The chemical problem at this site is to cover a patch where greasy side chains lie right beside charged ones and stretches of exposed backbone. The target is a type II toxin-antitoxin system toxin of the PemK/MazF family, from Sphingomonadales, and the binder is a helical miniprotein of 63 residues. All structures and binding changes here come from computation, and none has been observed experimentally.

Target sequence: MIDLRRGDVVFYGERGEFTGKLRPGVIVQRESTLADSPSITVCGITSFSMPTHAARVALSPSPENGLEEQSFAMIDKIASISRSRVRRVFGHLNPDEINAIDRALRSWLQL

Starting binder: PARLDPDDRERDEEILEALIEEYGPMSAFAMVYEENGFKSPAYFEMFDRALDRVLEEIAREAA

Computed backbone of the complex, before any changes:
Amino acid sequence: MIDLRRGDVVFYGERGEFTGKLRPGVIVQRESTLADSPSITVCGITSFSMPTHAARVALSPSPENGLEEQSFAMIDKIASISRSRVRRVFGHLNPDEINAIDRALRSWLQL
Amino acid sequence: PARLDPDDRERDEEILEALIEEYGPMSAFAMVYEENGFKSPAYFEMFDRALDRVLEEIAREAA
């Protein structure tokens, strides 16, 4: 069982175990539910972004977040995935990055 | 190449170390995972060992 935290940068797989394409994402689910939830809520990460896309949060590469090139959290690509689809944690966002994602989620979801 | 041989674990770990050094851990993981499939927990453990060795070497060489 992988230890998961809100703000973890992960790779998750497509359906079917241990094969197929990997997707990078950031965990946005409430921290207190992560130990026992069969589902994990993530936002996808991409290295591609259009300059004016409203639902993107820039994430610069750092040793702590594990990202290796300029990336963007896709706030409009929220997915609930099976815990078993999370393959590996590669990093964790710093507080400023998490706060930026929080603000973007509130705006996107009109909360 | 990122192709692994399940019957040659020592060679596989050397490949993983080289890819991690060349491309970084996230890219190396994706390259090997997508090329081979990680059909057992042993592949994840092998990647982790390879990564630990690379990180230890970097830390030892840091000034």

The target presents Phe11, Arg87, Arg88 and Phe90 on strands, and Phe18, Thr19, Lys21, Leu22, Leu67 and Glu68 on loops. The binder meets them mainly with helix 2, from Pro25 to Glu34, and with Phe44, Phe47 and Asp48 of helix 3. Each round mutates the reference, meaning the best binder so far, and is judged against it.

Round 1 combines Leu16→Ile in helix 1 with Asp52→Ser in helix 3, and the binder is predicted to bind more tightly. Neither position has a steady target contact before or after, and elsewhere the binder's Phe47 loses its packing on the target's Phe90. The contacts do not explain the gain, and neither mutation can be credited separately. Both enter the reference.

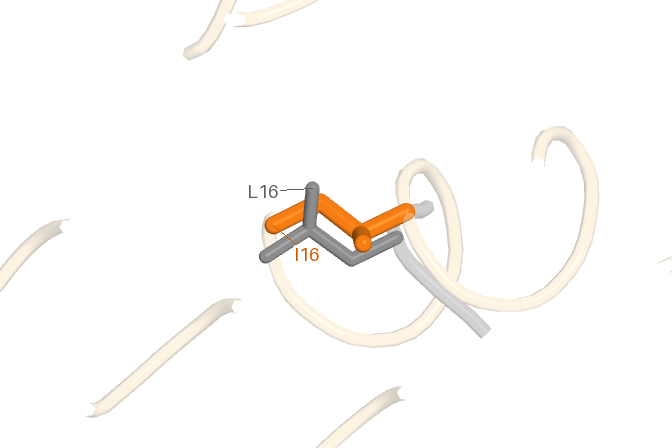
Leu16→Ile, with no target residue near enough to draw; in the close-ups, old side chains are gray, new ones orange and target residues blue. The close-ups each come from a single predicted structure, whose polar contacts are dashed; the discussion ignores those that don't recur across predictions.

With Leu51→Phe in helix 3, round 2 sends computed binding down. The leucine only grazes the target's Arg88, whereas the phenylalanine packs against it. An aromatic ring is a reasonable partner for arginine, so the added contact leaves the loss unexplained. The reference keeps its leucine.

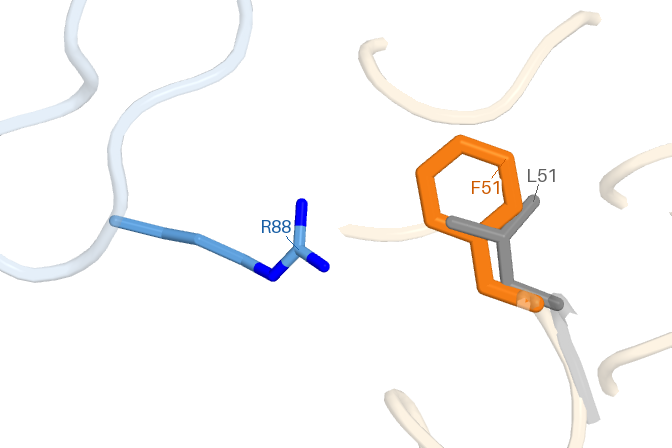
Leu51→Phe beside the target's Arg88.

Round 3 brings Tyr33→Lys, Phe44→Thr and Leu51→Glu, and the modelled interaction gets much weaker, with no reliable placement of the binder. In the reference, Tyr33 of helix 2 packs on the target's Phe18, Thr19, Leu22 and Arg87, and hydrogen-bonds to Arg87 and the Thr19 backbone. The binder's Phe44 also leans on Phe18. Removing both rings probably strips that loop of its cover, although the three mutations cannot be separated.

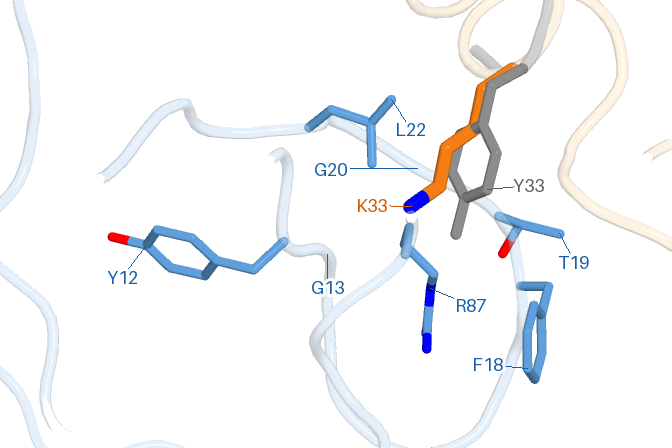
Tyr33→Lys, overlaid on the earlier pose, with target residues including Phe18, Thr19, Leu22 and Arg87.

Phe44→Trp stands alone in round 4, and the variant is predicted to bind far more weakly. It has no dependable pose, so there are no new contacts to read. Tryptophan preserves aromatic character, which suggests that size or shape matters where helix 3 meets the target's Phe18: the larger indole may simply not fit.

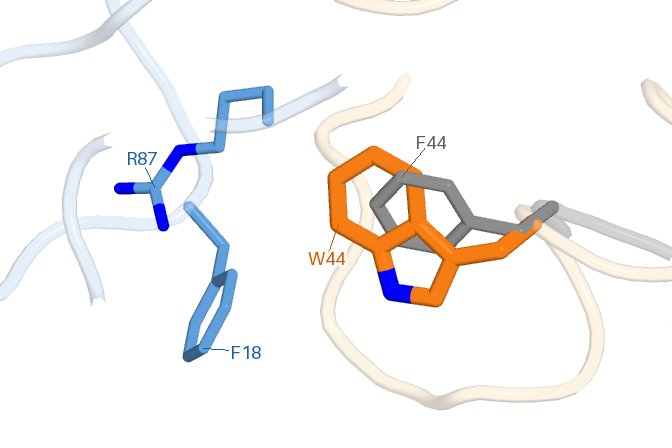
Phe44→Trp near the target's Phe18 and Arg87.

In round 5, Pro1→Asp makes the modelled interaction stronger. This residue lies in the loop at the binder's amino terminus and makes no lasting contact with the target in either form. An acidic residue near the start of a helix can stabilize it, but that is only a guess at the cause. Asp1 is carried forward.

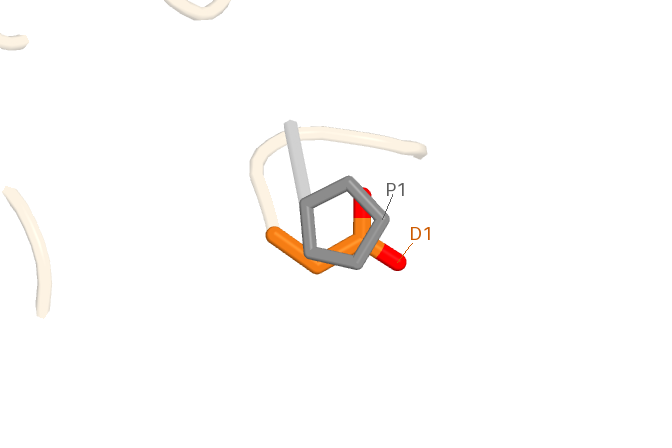
Pro1→Asp, with no target residue close enough to appear.

Round 6 pairs Tyr33→Arg with Leu51→Phe, and computed binding falls steeply. The binder can no longer be placed with confidence. Arginine is long and can donate hydrogen bonds, but it would put a positive charge beside the target's Arg87 and remove the ring lying on Phe18 and Leu22. That is a plausible cause, though the mutation at 51 may contribute.

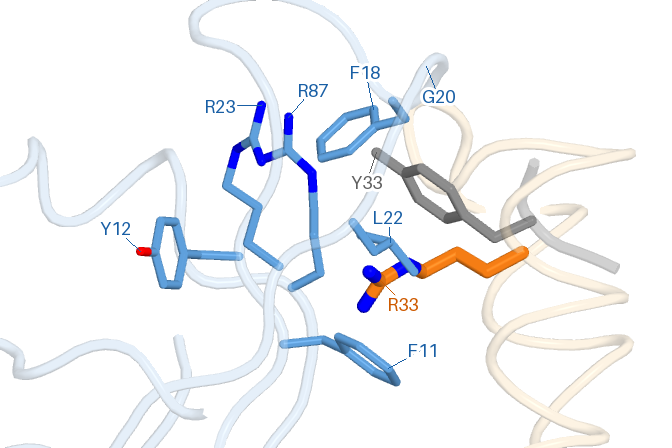
Tyr33→Arg, superimposed on the earlier pose, among target residues including Phe18, Leu22 and Arg87.

Round 7 applies Leu51→Phe by itself to the reference that now contains Asp1, and the binder is predicted to bind much more weakly. This time the ring merely brushes the target's Arg88, as the leucine does. It gains no packing, but the contacts give no reason for so large a drop. Leu51 stays.

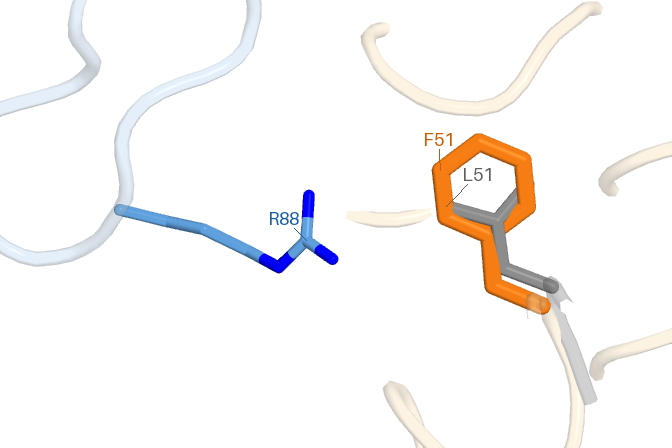
Leu51→Phe and the target's Arg88.

Phe29→Asp and Phe47→Tyr come together in round 8, where the modelled interaction weakens greatly and no trustworthy pose emerges. In the reference, Phe29 of helix 2 packs among the target's Leu22, Arg87, Arg88 and Phe90, while Phe47 of helix 3 rests on Arg88. Aspartate might seem to suit the arginines, but it is short, costly to bury and a poor partner for leucine or phenylalanine. It is the likelier culprit, without being tested separately.

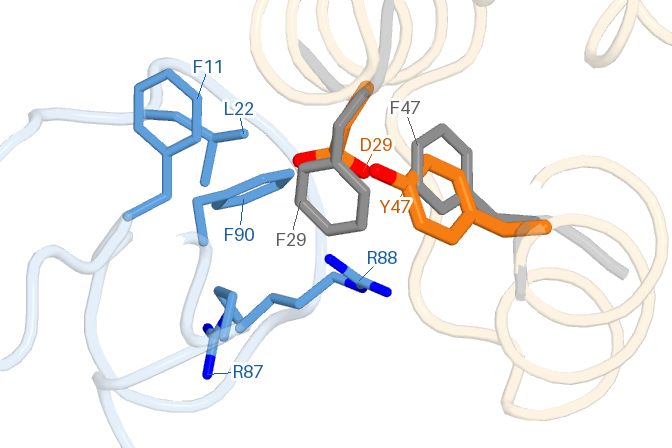
Phe29→Asp and Phe47→Tyr, laid onto the earlier pose, with the target's Phe11, Leu22, Arg87, Arg88 and Phe90.

Round 9 makes the mutations Phe29→Tyr, Ala30→Glu and Phe44→Leu, and computed binding goes far down. Again the pose is uncertain. The binder's Ala30 normally sits against the target's Phe11, where a glutamate would bring both bulk and charge. The hydroxyl added at 29 and the ring removed at 44 could also disturb packing, so the blame cannot be assigned.

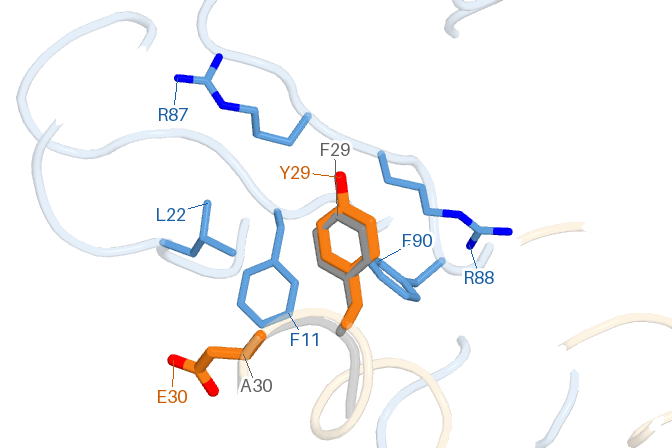
Phe29→Tyr and Ala30→Glu facing the target's Phe11, Leu22, Arg87, Arg88 and Phe90.

After Pro41→Gly in round 10, the binder is predicted to bind far more weakly. Neither residue has a steady target contact. Elsewhere the binder even gains some, with Pro25 packing on the target's Phe90 and Tyr33 hydrogen-bonding to the backbone of the target's Glu17. These do not account for the loss. Trading rigid proline for flexible glycine may loosen the start of helix 3.

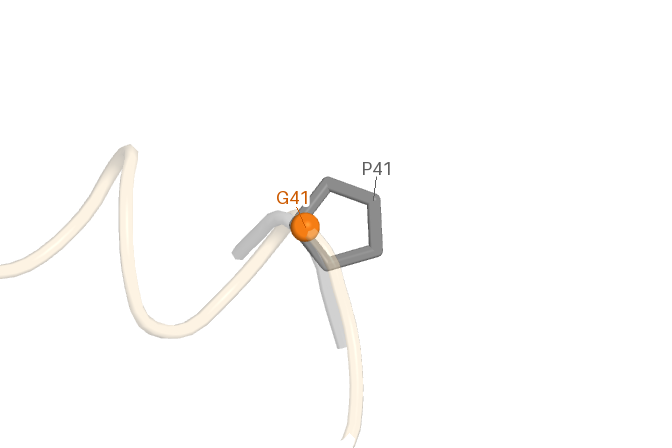
Pro41→Gly, with no target residue within drawing range.

Round 11 joins the binder's Glu17→Leu, in helix 1, to Leu51→Phe, and computed binding goes up. Position 17 makes no steady target contact in either form, but Phe51 now packs on both Arg88 and Phe90 of the target. Other contacts along helix 3 change too: Pro41 reaches the target's Phe18, Phe44 packs on Arg87 and Asp48 gains a backbone hydrogen bond to Arg88, while Phe47 leaves Arg88.

Since Phe51 alone lowers computed binding in this same background, Leu17 evidently matters, perhaps by altering how the binder's helices settle together. Whether Leu17 would help without Phe51 is untested. The pair becomes part of the reference.

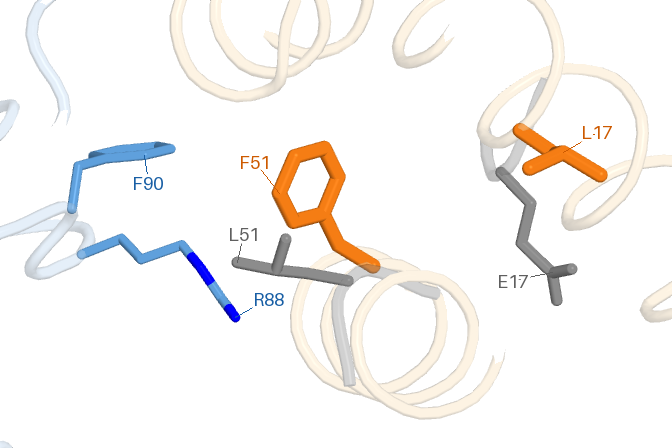
Leu51→Phe and Glu17→Leu, with the old binder laid onto the new pose beside the target's Arg88 and Phe90.

Ser27→Thr, in round 12, leaves the modelled interaction essentially unchanged. Both residues hydrogen-bond to the target's Glu68 through backbone and side chain, as one would expect of two small hydroxyl-bearing residues near the start of helix 2. The binder's Phe29 loses its packing on the target's Arg87 at no apparent cost. The reference retains serine.

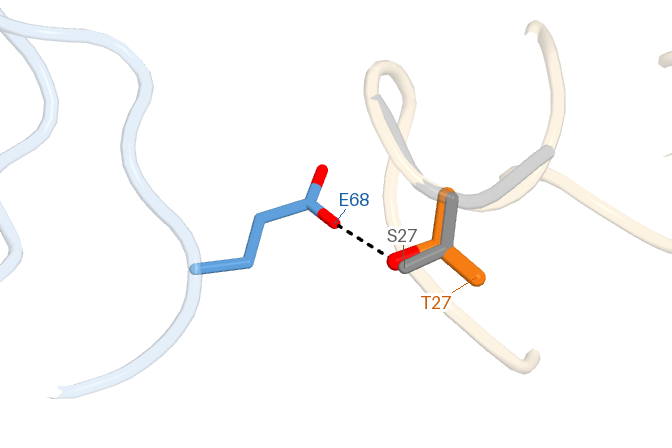
Ser27→Thr next to the target's Glu68.

Round 13 introduces Tyr33→Leu, and computed binding drops sharply. Leucine keeps the packing on the target's Leu22 but gives up Phe18, Thr19 and Arg87, including the hydrogen bond to Arg87. The losses spread: the binder's Glu34 lets go of the target's Lys21 and Leu22 backbone, and its Phe38 loses a backbone hydrogen bond with Phe18. This single mutation suggests that hydrophobicity is not enough, and that tyrosine's ring and hydroxyl hold the binder against the whole loop.

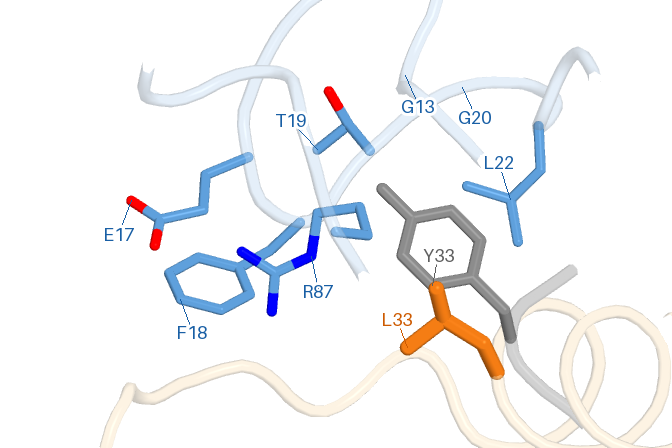
Tyr33→Leu among target residues including Phe18, Thr19, Leu22 and Arg87.

With Gly24→Trp, Met26→Ile and Asp48→Met in round 14, the modelled interaction becomes much weaker, and the binder finds no convincing position. The reference's Met26 spreads across the target's Val9, Phe11, Leu67, Glu68 and Phe90, a reach that shorter, branched isoleucine may lack. Methionine at 48 cannot make the salt bridge to the target's Arg88, and tryptophan adds bulk to a binder loop that just skims Glu68. Any of these could be responsible.

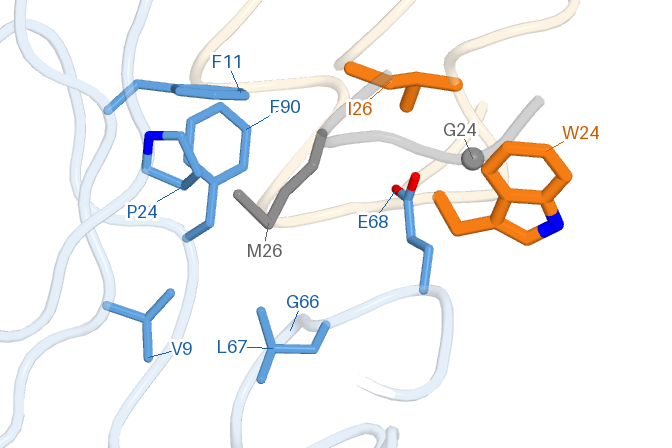
Met26→Ile and Gly24→Trp, overlaid on the earlier pose, with target residues including Val9, Phe11, Leu67, Glu68 and Phe90.

Round 15 carries Tyr23→His, Ser27→Phe and Ala30→Asn, and the variant is predicted to bind much more weakly. His23, in helix 1, makes only glancing contact with the target's Glu68, like the tyrosine before it. Phe27 keeps the backbone hydrogen bond to Glu68 but replaces the side-chain one with packing, and Asn30 sets a polar amide against the target's Phe11. Meanwhile the binder's Phe29 loses contact with the target's Arg87, and Tyr33 loses its Thr19 packing and Arg87 hydrogen bond. Larger residues may be displacing helix 2, though no single mutation is isolated.

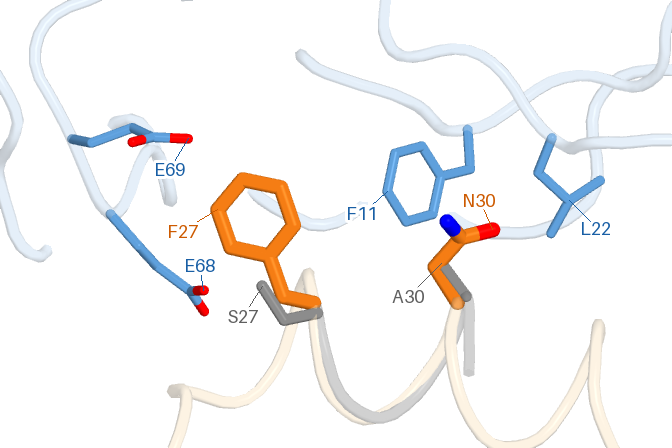
Ser27→Phe and Ala30→Asn near the target's Phe11, Leu22, Glu68 and Glu69.

Phe29→Asn, Phe51→Trp and Ser52→Thr make up round 16, and computed binding goes down heavily, leaving no credible pose. All three positions engage the target's Arg88 in the reference: the two rings pack on it and on Phe90, and Ser52 by now hydrogen-bonds to it. A small polar residue at 29 probably leaves a nonpolar gap, but the bulkier residues at 51 and 52 may also interfere.

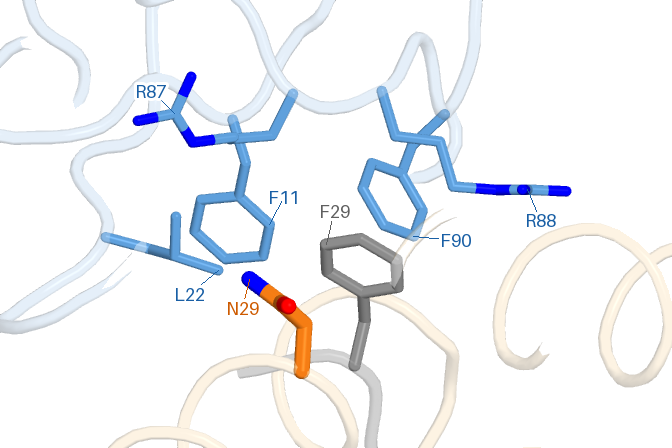
Phe29→Asn, superimposed on the earlier pose, with the target's Phe11, Leu22, Arg87, Arg88 and Phe90.

Round 17 combines Asp12→Asn, Ser27→Thr and Tyr43→Asp, and the modelled interaction gets stronger. Thr27 preserves both kinds of hydrogen bond to the target's Glu68, while position 12 in helix 1 and position 43 in helix 3 have no steady target contact before or after. Because Thr27 alone makes little difference, the gain presumably involves one or both of the others, by a route the contacts do not reveal. All three are kept.

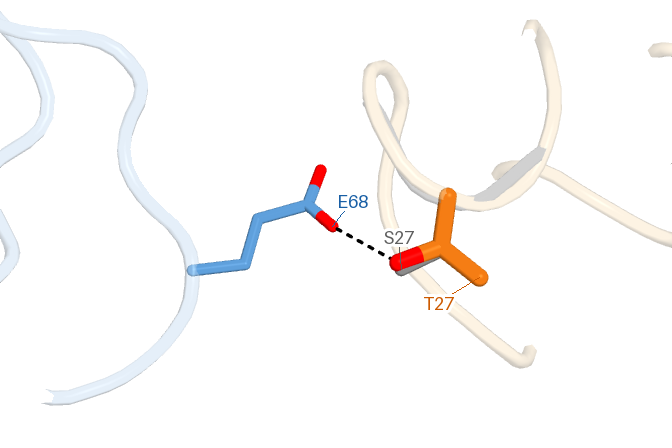
Ser27→Thr against the target's Glu68.

This is the best design of the run, with a confidently modelled interface, and it is predicted to bind far more tightly than the starting binder. It carries Pro1→Asp, Asp12→Asn, Leu16→Ile, Glu17→Leu, Ser27→Thr, Tyr43→Asp, Leu51→Phe and Asp52→Ser.

Final binder: DARLDPDDRERNEEIILALIEEYGPMTAFAMVYEENGFKSPADFEMFDRAFSRVLEEIAREAA

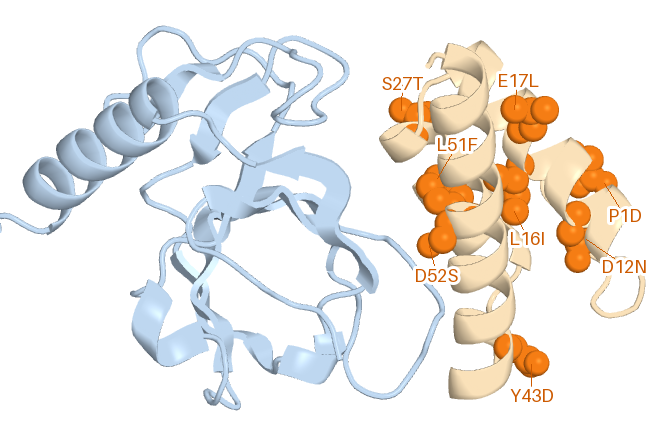
The whole final complex, with the target in pale blue, the binder in pale orange and side chains that differ from the start as orange spheres.

For this target, the predictions favor a helix 2 that covers the nonpolar patch: flexible Met26 across the target's Val9, Phe11, Leu67 and Phe90, aromatic Phe29 among Leu22, Arg88 and Phe90, and small Ala30 against Phe11. Tyrosine at 33, packing on the target's Phe18 loop and hydrogen-bonding to Arg87, has the most direct support, since the preferences at 26, 29 and 30 rest on combined mutations. At the edges, the models pair serine or threonine at 27 with the target's Glu68, acidic Glu34 with Lys21, and the Phe38 backbone with that of Phe18.

On helix 3, they favor proline at 41 and phenylalanine at 44 beside the target's Phe18, with Asp48 and Ser52 as polar partners for Arg88. Phenylalanine at 51 is favored only in the company of the binder's Leu17, so positions away from the interface deserve attention too. The predictions argue against leucine at 33, tryptophan at 44 and glycine at 41 and, less directly, against positive charge at 33, polar residues at 29 and larger side chains at 30.